The target is a phage tail assembly chaperone from Lactobacillaceae, possibly a single domain of it.

Target sequence: MKIKVKQLGNKSYQVKLSNRNMRSALETQLSLAKFDDMDEDTSWIEQNKQVLATLDMMLDFIREILKLTDKENEKLQELEYQETIEITNYIIARMNGMSDEDLKKAQEVDAQKSSARSGDLGTAEPA

Starting binder sequence: MDKDDAVEEYLRLRSANKSLARRMKEAAENDNGGSERNLQRIAIALLRILHAMIKALLELRLSR

This is the structural model for those sequences.
Amino acid sequence: MKIKVKQLGNKSYQVKLSNRNMRSALETQLSLAKFDDMDEDTSWIEQNKQVLATLDMMLDFIREILKLTDKENEKLQELEYQETIEITNYIIARMNGMSDEDLKKAQEVDAQKSSARSGDLGTAEPA
Amino acid sequence: MDKDDAVEEYLRLRSANKSLARRMKEAAENDNGGSERNLQRIAIALLRILHAMIKALLELRLSR
């Protein structure tokens, strides 16, 4: 399937639902699940280590799924934390059967808050 | 039917997550949370909501 990630530009990425890609998505989910089990006794340092590990997992996931070049990966590394989460969410939603139309409903609720970067859907006026 | 319910649940969680992400950006810029610990709590909350959204997506896939 083809995926566009507006935070990385207008390029369309071919994503295969291969066993490798599905495994990577599940590994990311398992890293996220650790926060549901995180004990209040967990120190501030250990909590930060888990956040960093999960961030690295999400960054690796995005790079692997989209097969980013080194230049595109450098752009990914410069994004904000919440943008990385949004990209991870979008890719996993698409891999699990959500269409761009399904996701557009949520974007319409937040349209004026999304970004002034490229306009409506991250694709300015396709031909 | 279950497909439509799972989609709606996912979209609701995504909207909540986007609202929280906006609050994190504002807190970081305005120092409104007052500390790195508040930013840490928001960062973890975003990951927990992301996990909940992924669980809803798995329900959607299993409903196929």

All structures and outcomes here are model predictions, and none has been tested by experiment.

## Trial 1: positions 27, 46 and 57

For the A27E/L46Q/L57S variant, predicted binding improved over the starting design. On the binder's second helix, L57 had lain against target I92, A93, N96 and M98. The smaller serine gave up I92 but hydrogen-bonded to N96, plausibly a better match for that polar amide. Binder Q46 packed on target Y81 and I85 as leucine had, while position 27 stayed out of contact. No single substitution could be credited, and all three entered the running best.

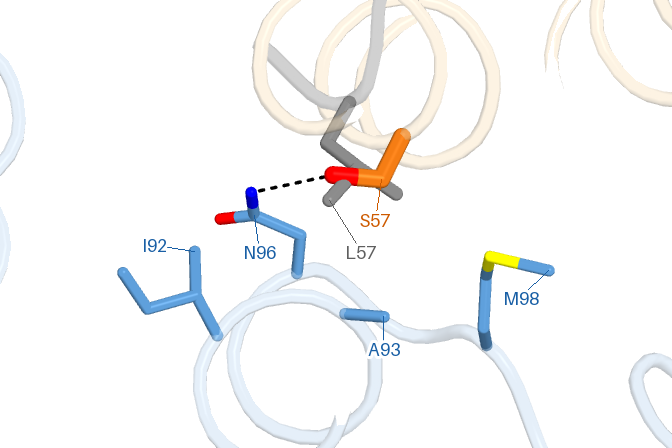
L57S beside target I92, A93, N96 and M98, with the old side chain gray, the new one orange and target residues blue. Only one of the repeated predictions is pictured each time, with dashes for its possible hydrogen bonds; the text counts only contacts that most of the models share.

## Trial 2: positions 10 and 47

Given Y10K/L47A, the model expected greatly diminished binding, and it could not place the binder reliably. Binder L47 had filled a hydrophobic patch including target L32, F35, M58, Y81 and I85, which alanine would leave largely empty. On the first helix, Y10 had hydrogen-bonded to target N89 and covered M98 and L103. Either loss could have been responsible, and neither substitution was kept.

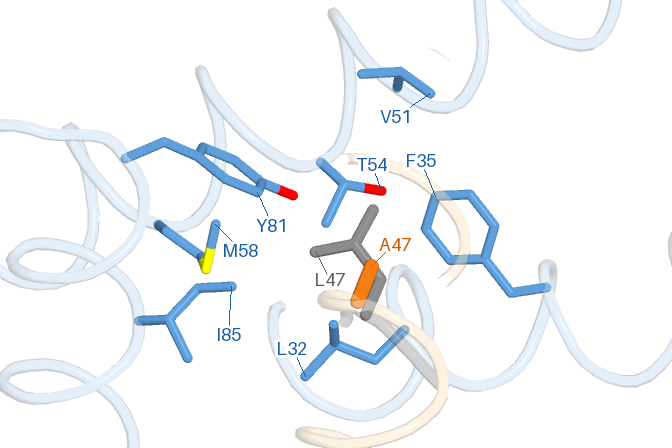
L47A among target L32, F35, V51, T54, M58, Y81 and I85.

## Trial 3: positions 43, 50 and 57

The prediction for A43D/L50Y/S57Y was that binding fell sharply, with no dependable arrangement of the complex. Binder A43 had sat against target Y81, L50 against L32, I85 and N89, and S57 beside N96. Two bulky tyrosines may have crowded the interface, and aspartate may have put a charge in an unsuitable place. The running best stood.

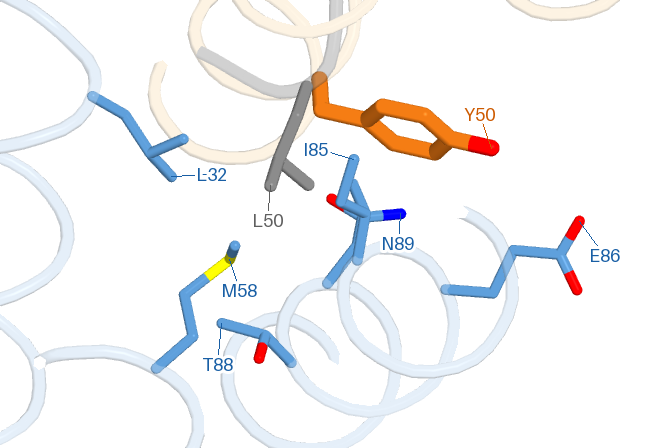
L50Y near target L32, M58, I85, T88 and N89.

## Trial 4: positions 17, 53, 60 and 61

With N17K/M53K/L60I/R61Y present, the binder's predicted hold loosened greatly, and the variant was dropped. Binder N17 had only grazed target I85, while M53, L60 and R61 had rested on target N89, M98 and N96, respectively. Burying a lysine in place of M53 could have been costly, but without a trustworthy structure the cause remained open.

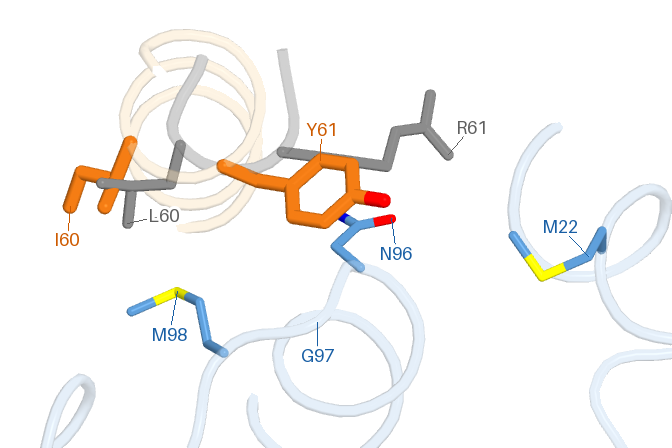
R61Y and L60I near target M22, N96, G97 and M98.

## Trial 5: positions 11, 37 and 50

When L11P/R37Y/L50Y was made, predicted recognition deteriorated severely, and the binder again found no convincing placement. Binder L11 had contacted target A106 and V109, and R37 had brushed target W44. Proline lacks the amide hydrogen needed within a helix, so it may have distorted the first one. L50Y was also suspect, having appeared in trial 3. All three were discarded.

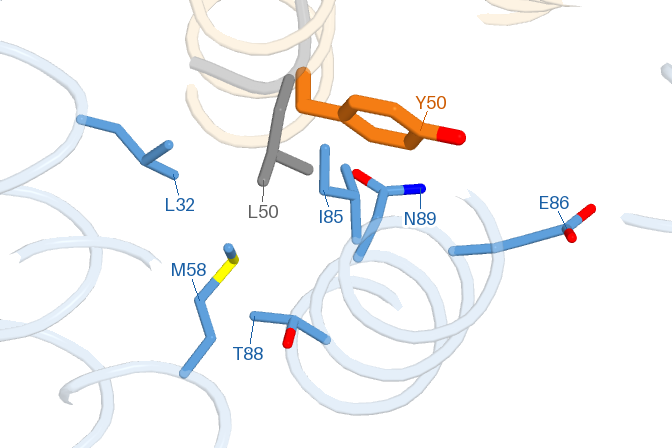
L50Y with target L32, M58, I85, E86, T88 and N89.

## Trial 6: positions 7 and 60

For the V7I/L60F variant, predicted binding improved greatly. Binder V7 had no persistent contact in the running best, whereas the longer isoleucine reached target D102. Near the end of the second helix, F60 kept leucine's contact with target M98 and added G97. Glycine leaves its backbone exposed, so this loop probably offered a good surface for a flat ring. Both substitutions were carried forward.

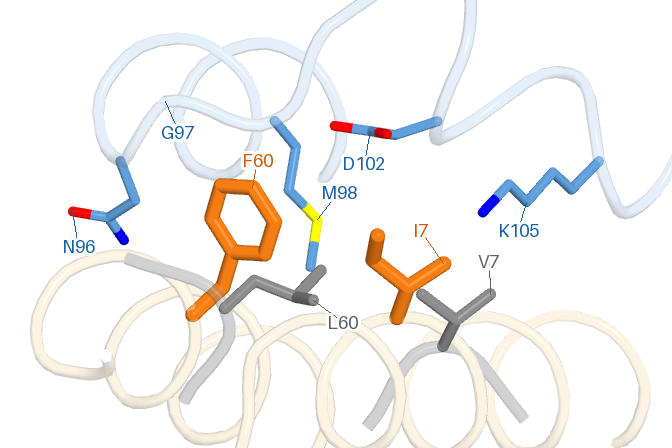
L60F and V7I near target N96, G97, M98, D102 and K105.

## Trial 7: positions 50 and 54

Given L50I/I54V, the model expected essentially unaltered binding. Binder I50 still met target L32, I85 and N89, and V54 still met Q29 and I92. Elsewhere, binder K25 lost its salt bridge to target E80, and binder L47 lost touch with target I85. These sites apparently tolerated modest changes in aliphatic shape, but the pair was not adopted.

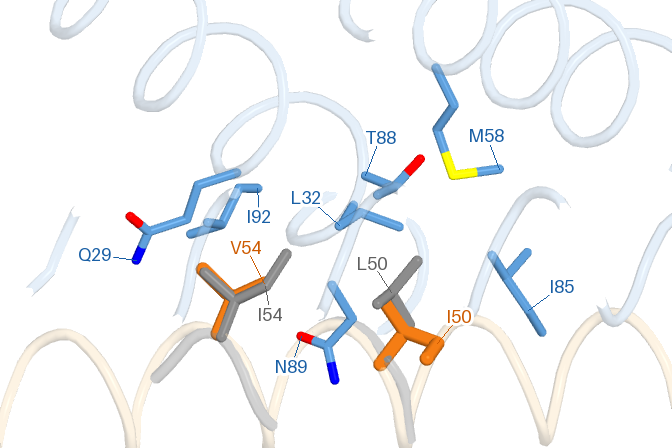
L50I and I54V against target Q29, L32, I85, N89 and I92.

## Trial 8: positions 10, 40, 46 and 60

The computed call for Y10F/Q40L/Q46G/F60T was that binding went down. Binder F10 packed like tyrosine but lacked the hydroxyl that bonded to target N89. L40 exchanged hydrogen bonds to target W44 and N48 for packing alone. G46 left target Y81, and T60 no longer covered target G97. Glycine also tends to destabilize helices. With several plausible causes, none could be singled out, and the running best stayed.

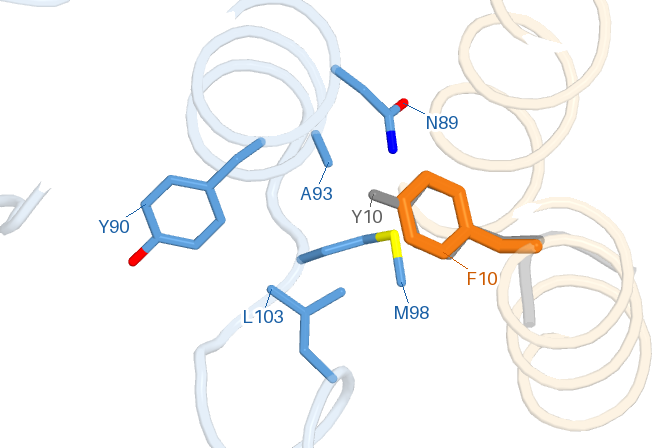
Y10F beside target N89, Y90, A93, M98 and L103.

## Trial 9: positions 10, 47 and 50

With Y10L/L47M/L50F in place, the predicted hold loosened, so the variant was set aside. Binder L10 retained only target M98, losing the N89 hydrogen bond. M47 gained target M58 but lost V51 and I85, while F50 spread onto target M58 and T88. The ring's wider reach did not rescue the design, perhaps because it displaced neighbouring packing.

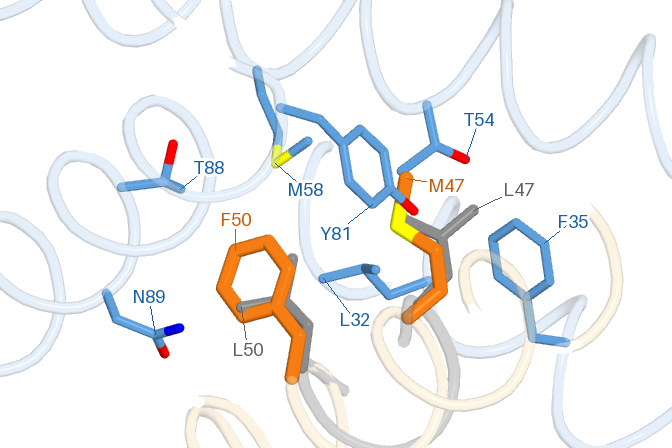
L47M and L50F among target L32, F35, T54, M58, Y81, T88 and N89.

## Trial 10: positions 44, 56 and 57

Once I44L/A56L/S57Q was made, modelled recognition deteriorated sharply. Binder L44 kept target F35 but lost Q47 and V51, and L56 found no lasting partner. Q57 formed hydrogen bonds to target N89 and the A93 backbone, replacing serine's bond to N96. Binder F60 also slipped off target G97, suggesting that the longer glutamine shifted this end of the helix. None was retained.

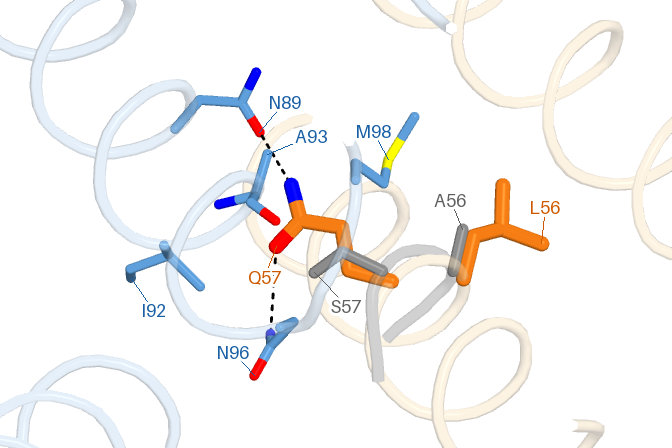
S57Q and A56L near target N89, I92, A93, N96 and M98.

## Trial 11: positions 6, 36 and 60

For the A6K/E36D/F60L variant, binding probably deteriorated, and the running best remained. Binder K6 lost alanine's faint contact with target M98, while D36 packed more closely on target W44 than glutamate had. Restoring leucine at binder position 60 kept target M98 but surrendered G97. Since I7 was still present, this supported a role for F60 in trial 6, without isolating it.

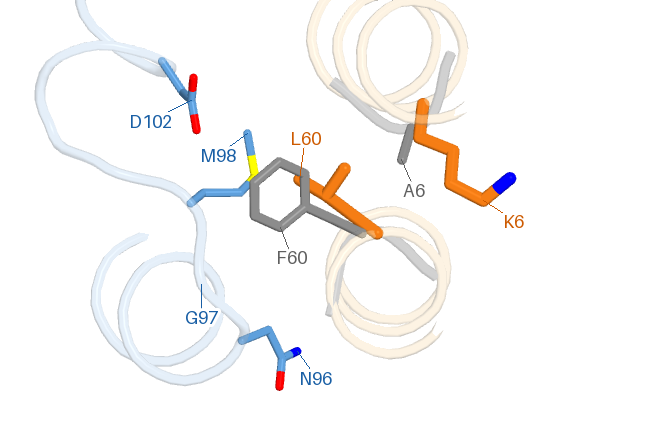
F60L and A6K near target N96, G97, M98 and D102.

## Trial 12: positions 6, 36 and 46

Given A6L/E36I/Q46R, the model expected much weaker binding. Binder L6 merely skimmed target M98, and I36 settled on target W44. R46 kept target I85 but traded Y81 for Q82. Binder Y10's hydrogen bond moved to the backbone of target N89, and the salt bridge from binder K25 to target E80 disappeared. The long arginine may have unsettled the fit, although these shifts did not clearly explain so large a decline. The variant was dropped.

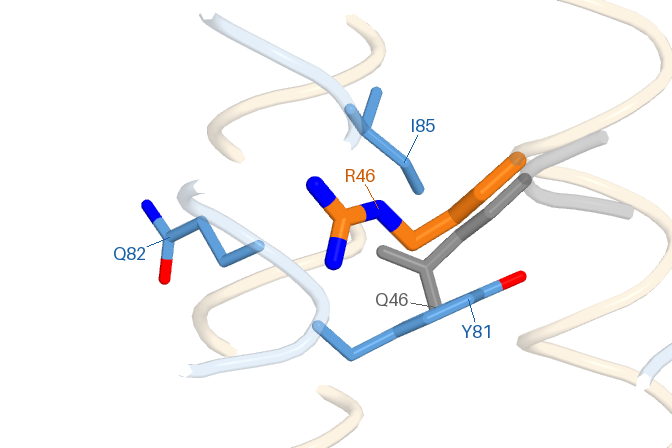
Q46R beside target Y81, Q82 and I85.

## Trial 13: positions 14 and 43

The prediction for R14M/A43W was that binding went down, and neither substitution was kept. Binder R14 had hydrogen-bonded to the backbone of target L103, which methionine's side chain could not do. W43 added target V51 to its Y81 packing but lost the backbone hydrogen bond to Y81. The large ring may have pushed the helix slightly out of position.

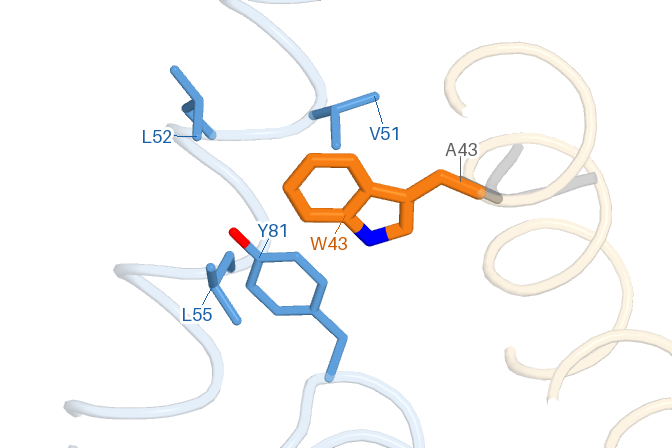
A43W near target V51, L52, L55 and Y81.

## Trial 14: positions 10, 11, 43 and 58

With Y10H/L11N/A43K/L58V present, the predicted hold tightened, giving a new running best. Binder H10 covered less surface than tyrosine but preserved the hydrogen bond to target N89. N11 gave up target K105 and bonded to the D102 backbone, while binder S15 gained a bond to target D110. K43 reached target V51 and kept the backbone bond to Y81, perhaps because lysine bends where tryptophan cannot. V58, like leucine, remained marginal. The gain belonged to the set as a whole.

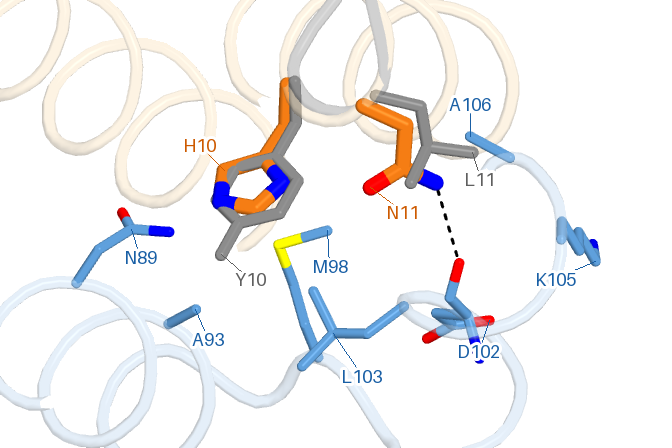
Y10H and L11N near target N89, M98, D102, K105 and A106.

## Trial 15: positions 26 and 42

When E26R/I42L was made, predicted recognition continued about the same. Neither binder position had a steady target contact before or after, which probably explained why even a charge reversal mattered little. Only minor packing shifts appeared elsewhere, and the running best was unchanged.

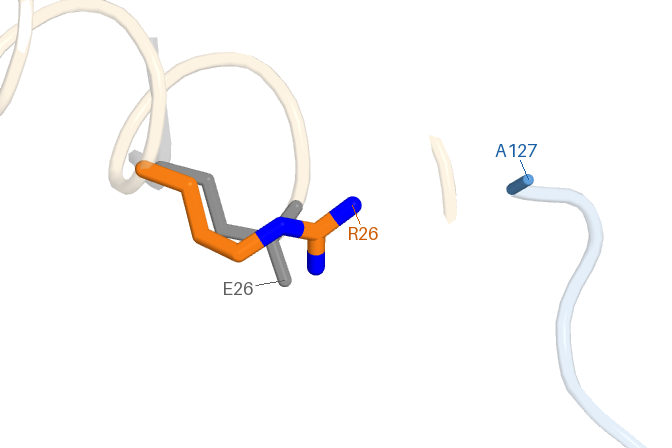
E26R shown with target A127.

## Trial 16: positions 4, 43 and 44

For the D4N/K43D/I44V variant, binding probably deteriorated. Binder position 4 stayed clear of the target. D43 kept its contacts with target Y81 but no longer reached V51. V44, a carbon shorter than isoleucine, only brushed target F35, Q47 and V51. Shortening both neighbours likely left this patch underfilled, and the variant was discarded.

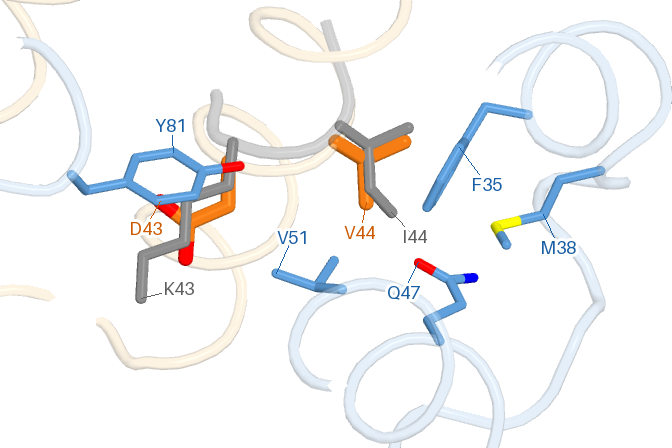
I44V and K43D near target F35, M38, Q47, V51 and Y81.

## Trial 17: positions 40 and 45

Given Q40L/A45T, the model expected roughly unaltered binding, and the pair was not adopted. Binder L40 lost glutamine's hydrogen bonds to target W44 but packed on W44, Q47 and N48. Position 45 remained outside the interface. Packing apparently compensated for the lost bonds, suggesting that Q40L had not been the main problem in trial 8.

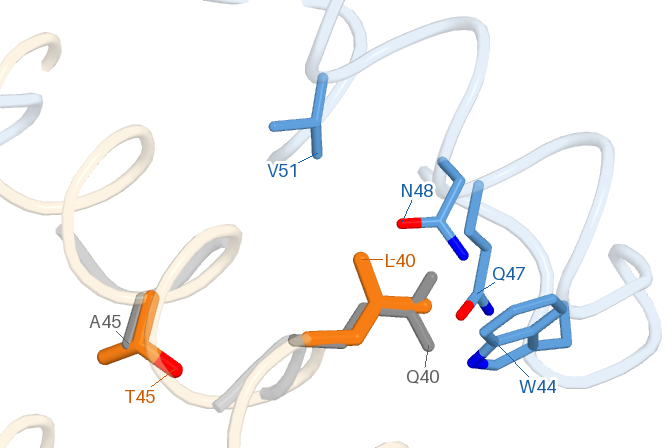
Q40L and A45T near target W44, Q47, N48 and V51.

## What the predictions favored

The best design came from trial 14 and combined V7I/Y10H/L11N/A27E/A43K/L46Q/L57S/L58V/L60F. Its predicted binding was far better than the start's, and its interface was modelled with confidence.

Final binder sequence: MDKDDAIEEHNRLRSANKSLARRMKEEAENDNGGSERNLQRIKIAQLRILHAMIKASVEFRLSR

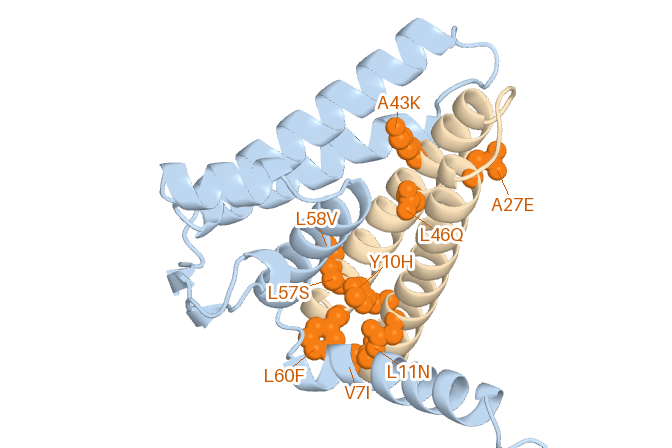
The final complex, with the target pale blue, the binder pale orange and side chains that differ from the start as orange spheres.

The predictions favored an aliphatic core on the binder's second helix: isoleucine at 44 against target F35 and V51, leucine at 47 among target L32, F35 and Y81, leucine or isoleucine at 50, and isoleucine or valine at 54. Binder H51 and K55 bonded to target D36, though neither was varied.

Around that core, the preferred binder had glutamine or leucine at 40, lysine at 43, glutamine at 46, a small serine at 57 beside target N96, and phenylalanine at 60 over target G97 and M98. On the first helix, it had isoleucine at 7, a ring at 10 able to hydrogen-bond to target N89, and asparagine at 11.

Because substitutions were always combined, the warnings remain inferences. The predictions argued against shrinking binder positions 44 or 47, aromatic rings at 50, large side chains at 57, aspartate or tryptophan at 43, and proline or glycine within the helices.